The target was the DNA repair protein RadC from Lentisphaera, possibly just one domain of it.

Target sequence: MIEFETLNVEQGVRYTNDNLDLYKTILVSFYEDYKDAFIKLTQLSNNDLESCHILAHSLKGTTAIIGSEQLPPLFYAIETAAKENSTELATCIEAVKEPFSAMINELKAKGFSE

Starting nanobody, numbered sequentially along the chain: QVQLVESGGGLVQAGDSLTLSCAASGRTFSVKTMGWFRQHPGKEREFVASINWHEDYTYYADSVKGRFTISRDDVKNMVYLQMNSLKPEDTAVYYCAAALFFYIGGDDDLFFYWGQGTQVTVSS

Predicted structure:
């Protein structure tokens, strides 16, 4: 049984209809697609706000699906700030940096970077 | 900036078949999961079926299992819902929806883009 500090694996596996092999595949795909998402989100916040909004929405959903409890509310704040062109956007993005990095590093350490 | 347009709705008799189509346009390369939802008069929208781009995994609501089939044509950016053995209870506005990540499930909060819907009416 795989265990994470940053992910509720039981919840994530439920989103796959209890298919653990698919859950592991989703973790690998998430790492591949989003390992650099913090940098991309920051860049988009400065030059393509609509893409920033779209990426934040995707990260809110995807981190929930893999079982993060901490990250979805943080990405929701970024999504909302980007949608409203709020001056709080940069602050919201900075708030996600450390917890997102922690999860990405744990995915890598547990062998989901391949 | 993905646009979704549904078509193929109409009035049919109980027991008939009908195929709904959903055409996606715009930045479609980022779409990883598409689904169909429906809204009965006076009720909240409910999940019908979804398909994701990872090995074409499909997922169905219990009420349509065995009668409905979701499929896709990635080249044409189309998703289809084949509806067989239609019942009056299937009468609803059917919506196409897209998510930008791989997903198996029917949580409508996880779908970012939505079509405007197509009416399906099944008479007794």

Every structure and outcome here was computed from a modeled interface, so each is a prediction, not a measurement.

## Mutant 1: Y59S, F101N

We began with Y59S in the nanobody's CDR2 and F101N in CDR3, a pair that the calculation disfavored. Both traded aromatic rings for small polar groups. Neither this mutant nor the starting design docked convincingly, so contacts could not explain the difference. The starting design remained our template, the best design so far.

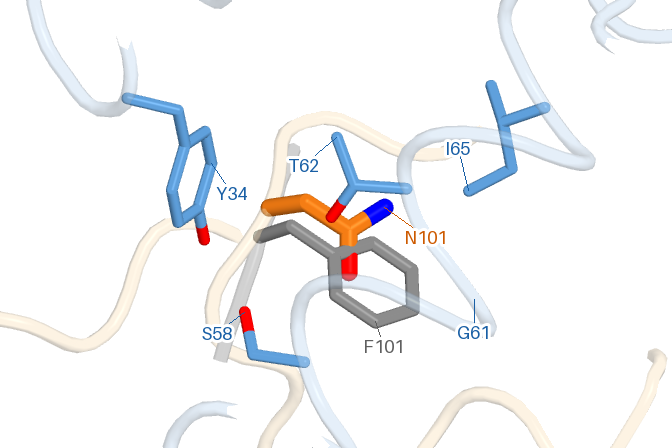
F101N near target Y34, S58, G61, T62 and I65, with the old side chain gray, the new one orange and target residues blue. In every panel, a dashed line is a polar contact in that particular model; the description keeps to bonds found in a majority of the models.

## Mutant 2: F101S, F102P, F112S

Next came F101S, F102P and F112S, all in CDR3, and the combination was disfavored. Again no reliable binding mode emerged. Removing three phenylalanines may have taken away hydrophobic surface needed to settle against the target.

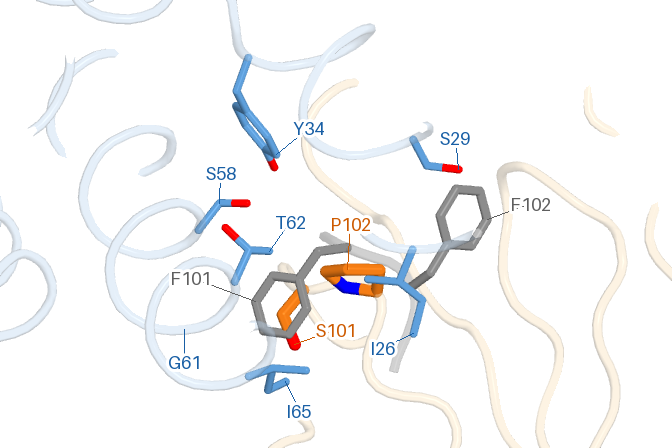
F101S and F102P with target I26, S29, Y34, S58, G61, T62 and I65.

## Mutant 3: F101G, Y113R

F101G with Y113R was also disfavored by the calculation. One CDR3 ring gave way to flexible glycine and another to a positive charge, but with the placement still uncertain, neither could be tied to a lost contact.

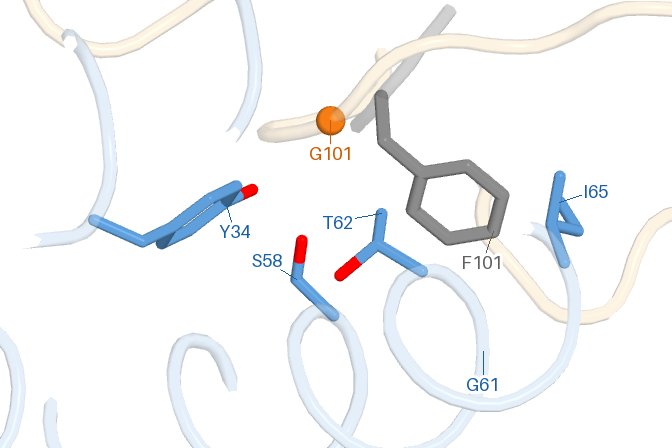
F101G beside target Y34, S58, G61, T62 and I65.

## Mutant 4: F101N

Tested alone, F101N was disfavored. There was still no dependable interface to inspect, but this isolated comparison suggested that phenylalanine suited the position better than a small polar amide. The template stayed as it was.

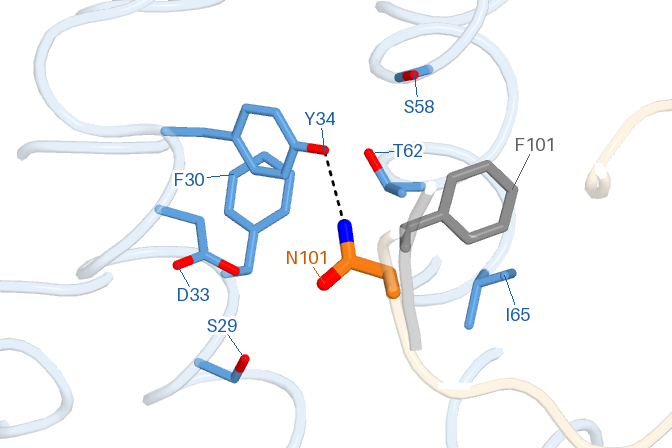
F101N with target S29, F30, D33, Y34, S58, T62 and I65.

## Mutant 5: I104P, L110N

The CDR3 mutations I104P and L110N were favored by the calculation and became the new template. A credible complex now appeared, with P104 resting against target I65 and N110 grazing target H57 and G61. Proline restricts the backbone and may have helped shape the loop while supplying a nonpolar ring, though the two mutations were never separated.

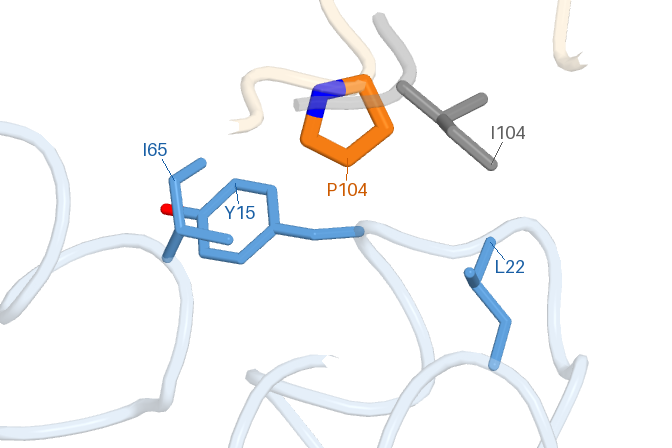
I104P near target Y15, L22 and I65.

## Mutant 6: E55Y, F111Y, F112Y

With E55Y in CDR2 and F111Y and F112Y in CDR3, we obtained a favored mutant, and all three were carried forward. E55 had made no lasting contact, whereas Y55 lay against target L22 and T25 and hydrogen-bonded to S29. Y111 brushed target H57, where F111 had had no stable partner.

Y112 kept the phenylalanine's packing against target H53, I54 and H57 and added a hydrogen bond to H53, as suits a ring with a polar tip. In CDR1, K32 also gained a salt bridge to target D33. Any of these could have contributed.

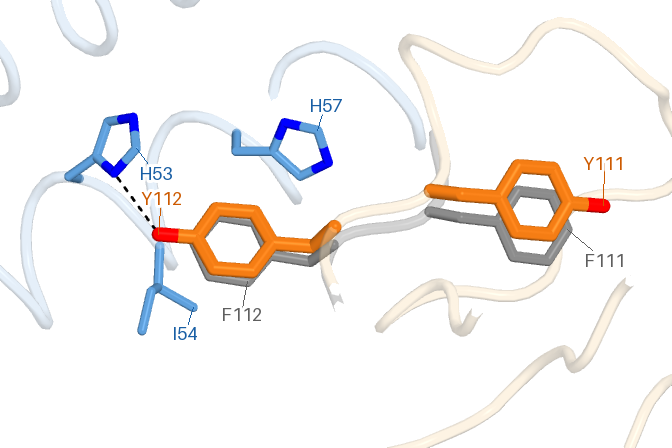
F112Y and F111Y beside target H53, I54 and H57.

## Mutant 7: F102H, D109R, Y112L

F102H, D109R and Y112L, all in CDR3, were strongly disfavored, and the model could no longer place the nanobody reliably. In the template, F102 leaned on target I26, D109 skimmed H57, and Y112 engaged the helix carrying H53. A more polar ring, a charge reversal and the loss of a hydrogen-bonding aromatic were all plausible causes.

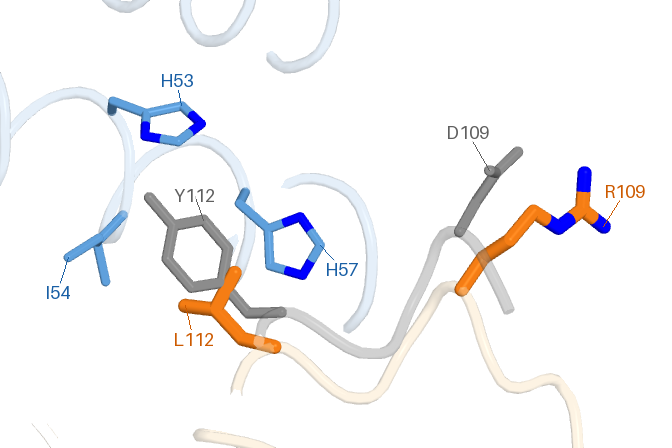
Y112L and D109R with target H53, I54 and H57.

## Mutant 8: F102Y

The calculation disfavored the single mutation F102Y. Whereas phenylalanine had met target I26, tyrosine lay against S29, and the binder's P104 exchanged target Y15 for T16. The added hydroxyl may have drawn the ring away from a good hydrophobic partner. We kept the template.

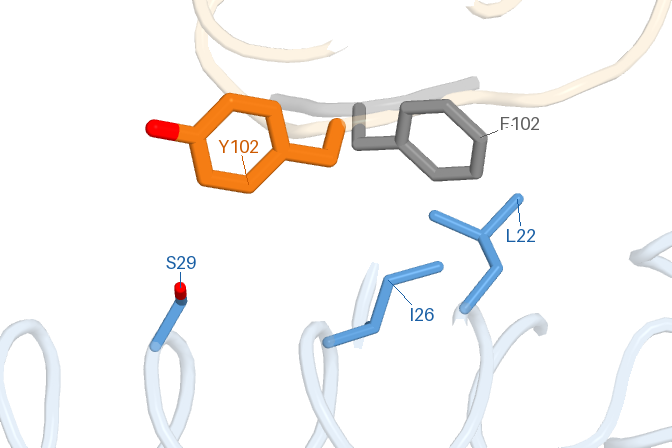
F102Y among target L22, I26 and S29.

## Mutant 9: Y57I, F101L, Y112L

Combining Y57I in CDR2 with F101L and Y112L in CDR3 gave a strongly disfavored mutant with no trustworthy docking. The binder's Y57 had covered target L22, F101 had spread across S58, G61, T62 and I65, and Y112 had held H53, I54 and H57. The replacements were hydrophobic, but perhaps could not cover those helical surfaces as flat rings did.

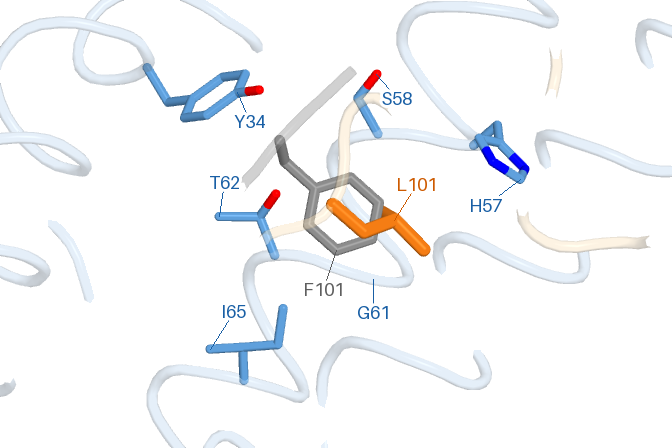
F101L with target Y34, H57, S58, G61, T62 and I65.

## Mutant 10: D109Y, Y111M

D109Y and Y111M together were heavily disfavored by the calculation, and the defined complex was lost. Both original residues had only grazed target H57, so direct contacts explained little. This stretch of CDR3 may have mattered for the loop's shape.

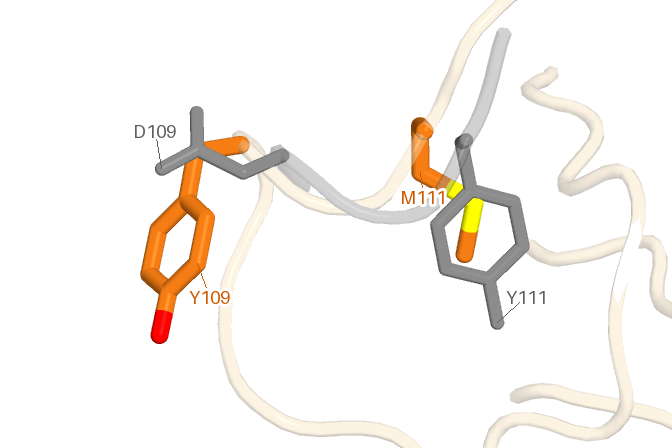
D109Y and Y111M, with no target residue close enough to draw.

## Mutant 11: Y103H, D109E, Y113W

The CDR3 trio Y103H, D109E and Y113W was strongly disfavored, leaving the binding mode unresolved. Y103 had rested on target I65, while D109 and Y113 lightly touched H57 and I54, respectively. The mutations looked fairly conservative, yet keeping aromatic character and negative charge was not enough. The contacts did not single out a cause.

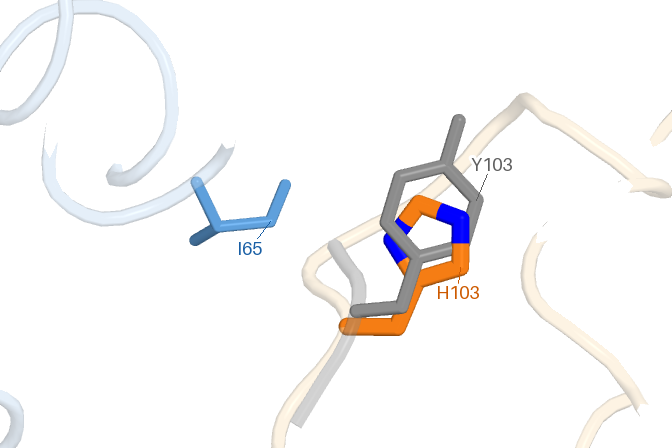
Y103H next to target I65.

## Mutant 12: D109L, N110R

For D109L with N110R, the calculation returned a sharply disfavored result and no credible placement. Both original side chains were short and polar, at the fringe of target H57, with N110 also near G61. Every mutant replacing D109 had lost the complex, hinting at a structural role, although each carried other mutations too.

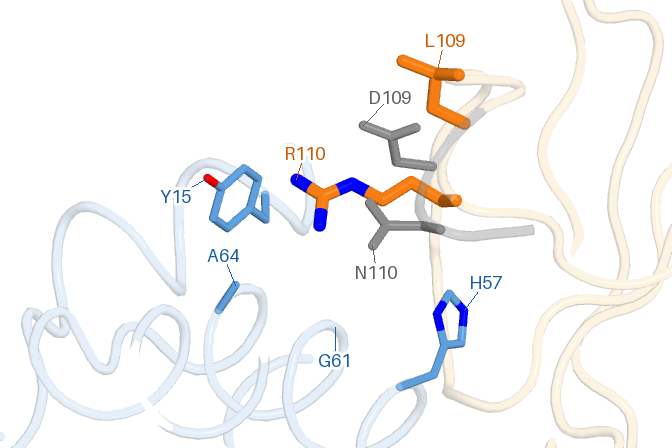
N110R and D109L with target Y15, H57, G61 and A64.

## Mutant 13: F102I

On its own, F102I was strongly favored by the calculation and became the template. Isoleucine kept the contact with target I26, and the binder's D109 gained a backbone hydrogen bond to target H57. P104 moved from target Y15 to T16, but it had also done so with F102Y, so that shift alone could not explain the gain. A compact, branched hydrophobe probably fitted I26 better than either ring and let the loop settle.

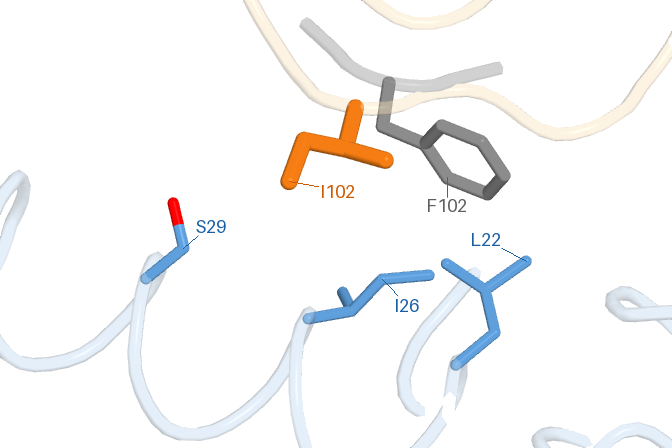
F102I among target L22, I26 and S29.

## Mutant 14: L100T, Y111L

We then came to L100T and Y111L in CDR3, which were strongly disfavored and left the docking uncertain. L100 had made only glancing contact with target Y34, I54 and S58, and Y111 with H57. Such light contacts did not account for so large a loss, and the residues may instead have supported the loop.

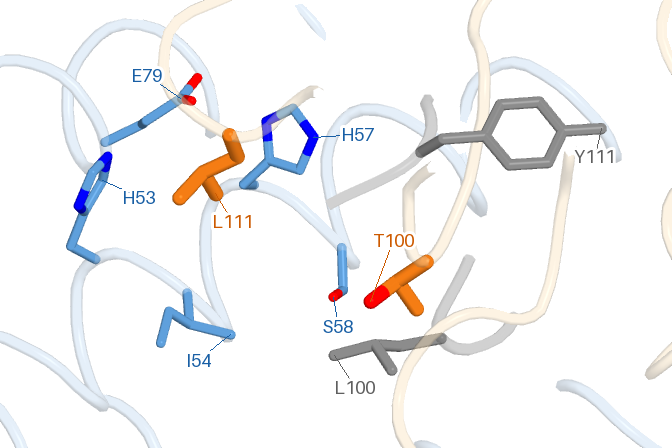
L100T and Y111L with target H53, I54, H57, S58 and E79.

## Mutant 15: L100Y, F101W, Y112K

The calculation strongly disfavored L100Y, F101W and Y112K together, and no dependable complex remained. Larger rings at binder positions 100 and 101 may have crowded the surface around target S58, which both original residues reached. Lysine, meanwhile, could not reproduce the flat ring that Y112 had laid against target H53, I54 and H57.

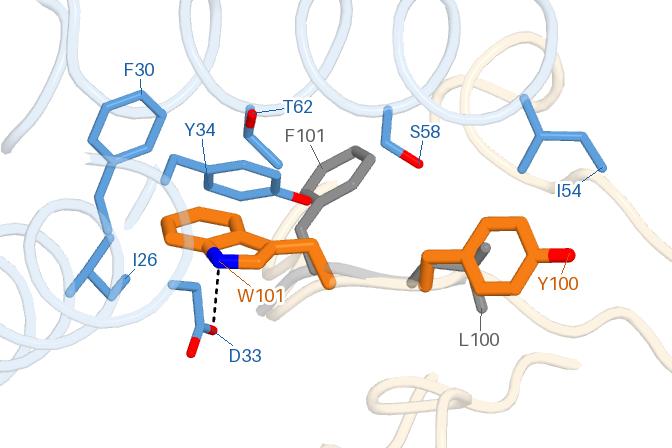
F101W and L100Y with target I26, F30, D33, Y34, I54, S58 and T62.

## Mutant 16: N52L

N52L, a lone mutation in CDR2, was favored and joined the template. Asparagine had had no consistent partner, while leucine nestled against target L22. Similar in size but nonpolar, it probably helped bury that hydrophobic side chain.

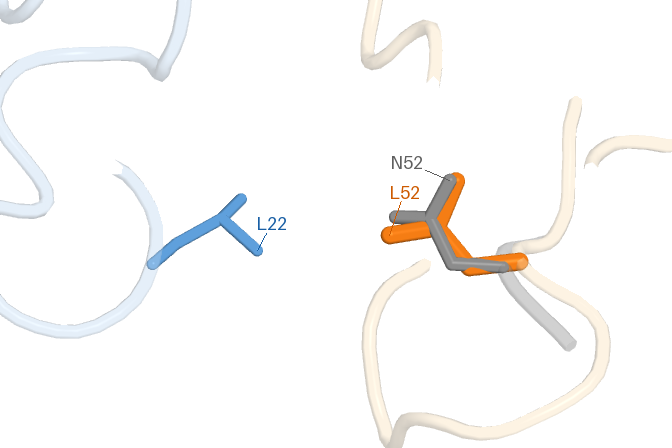
N52L beside target L22.

## Mutant 17: Y55G, Y103D, G105T

Y55G in CDR2, with Y103D and G105T in CDR3, was favored by the calculation, and all three were kept. Glycine gave up the contact of Y55 with target T25, while D103 stayed against I65 as tyrosine had. T105 reached target Y15 and I65, where glycine had made no stable contact, and the binder's F101 and P104 also gained packing against I65. Closer coverage there may have outweighed the lost rings, though no mutation could be credited alone.

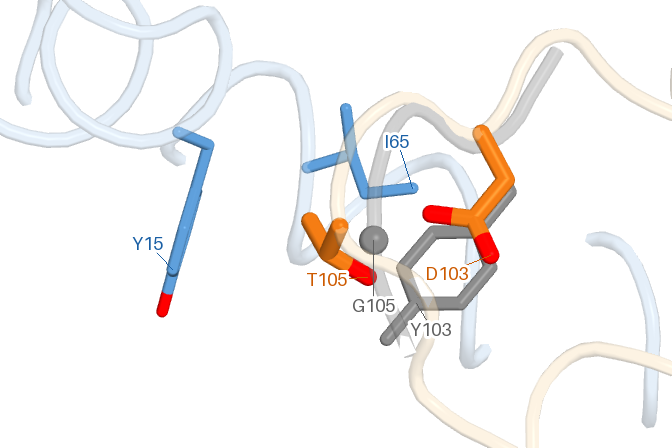
Y103D and G105T near target Y15 and I65.

## The design and its interface

That last mutant was the best overall, strongly favored over the start and with a confidently predicted interface. It carried N52L, E55G, F102I, Y103D, I104P, G105T, L110N, F111Y and F112Y.

Final sequence: QVQLVESGGGLVQAGDSLTLSCAASGRTFSVKTMGWFRQHPGKEREFVASILWHGDYTYYADSVKGRFTISRDDVKNMVYLQMNSLKPEDTAVYYCAAALFIDPTGDDDNYYYWGQGTQVTVSS

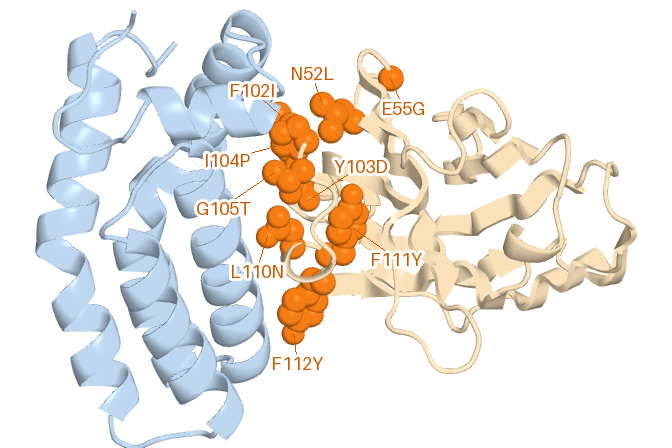
The whole final complex, with the target pale blue, the binder pale orange and side chains that differ from the start as orange spheres.

The predictions favored a largely hydrophobic grip on the target's helices, carried mainly by CDR3. Phenylalanine at binder position 101 covered target S58, G61, T62 and I65, and tyrosine at 112 combined packing against H53, I54 and H57 with a hydrogen bond to H53. The clearest single-mutation lessons were isoleucine at 102 for target I26 and leucine at 52, which joined the binder's Y57 on target L22.

Around target I65, the favored design placed compact residues, D103, P104 and T105, with the proline also reaching T16 and I26 and the threonine reaching Y15. Polar support came from the binder's K32 pairing with target D33 and the backbone hydrogen bond between D109 and target H57.

The predictions argued against asparagine at binder position 101 and tyrosine at 102. More tentatively, since the evidence came from combined mutations, they discouraged other replacements of F101, removing the ring at 112, and disturbing L100, D109 or Y111, however light their contacts appeared.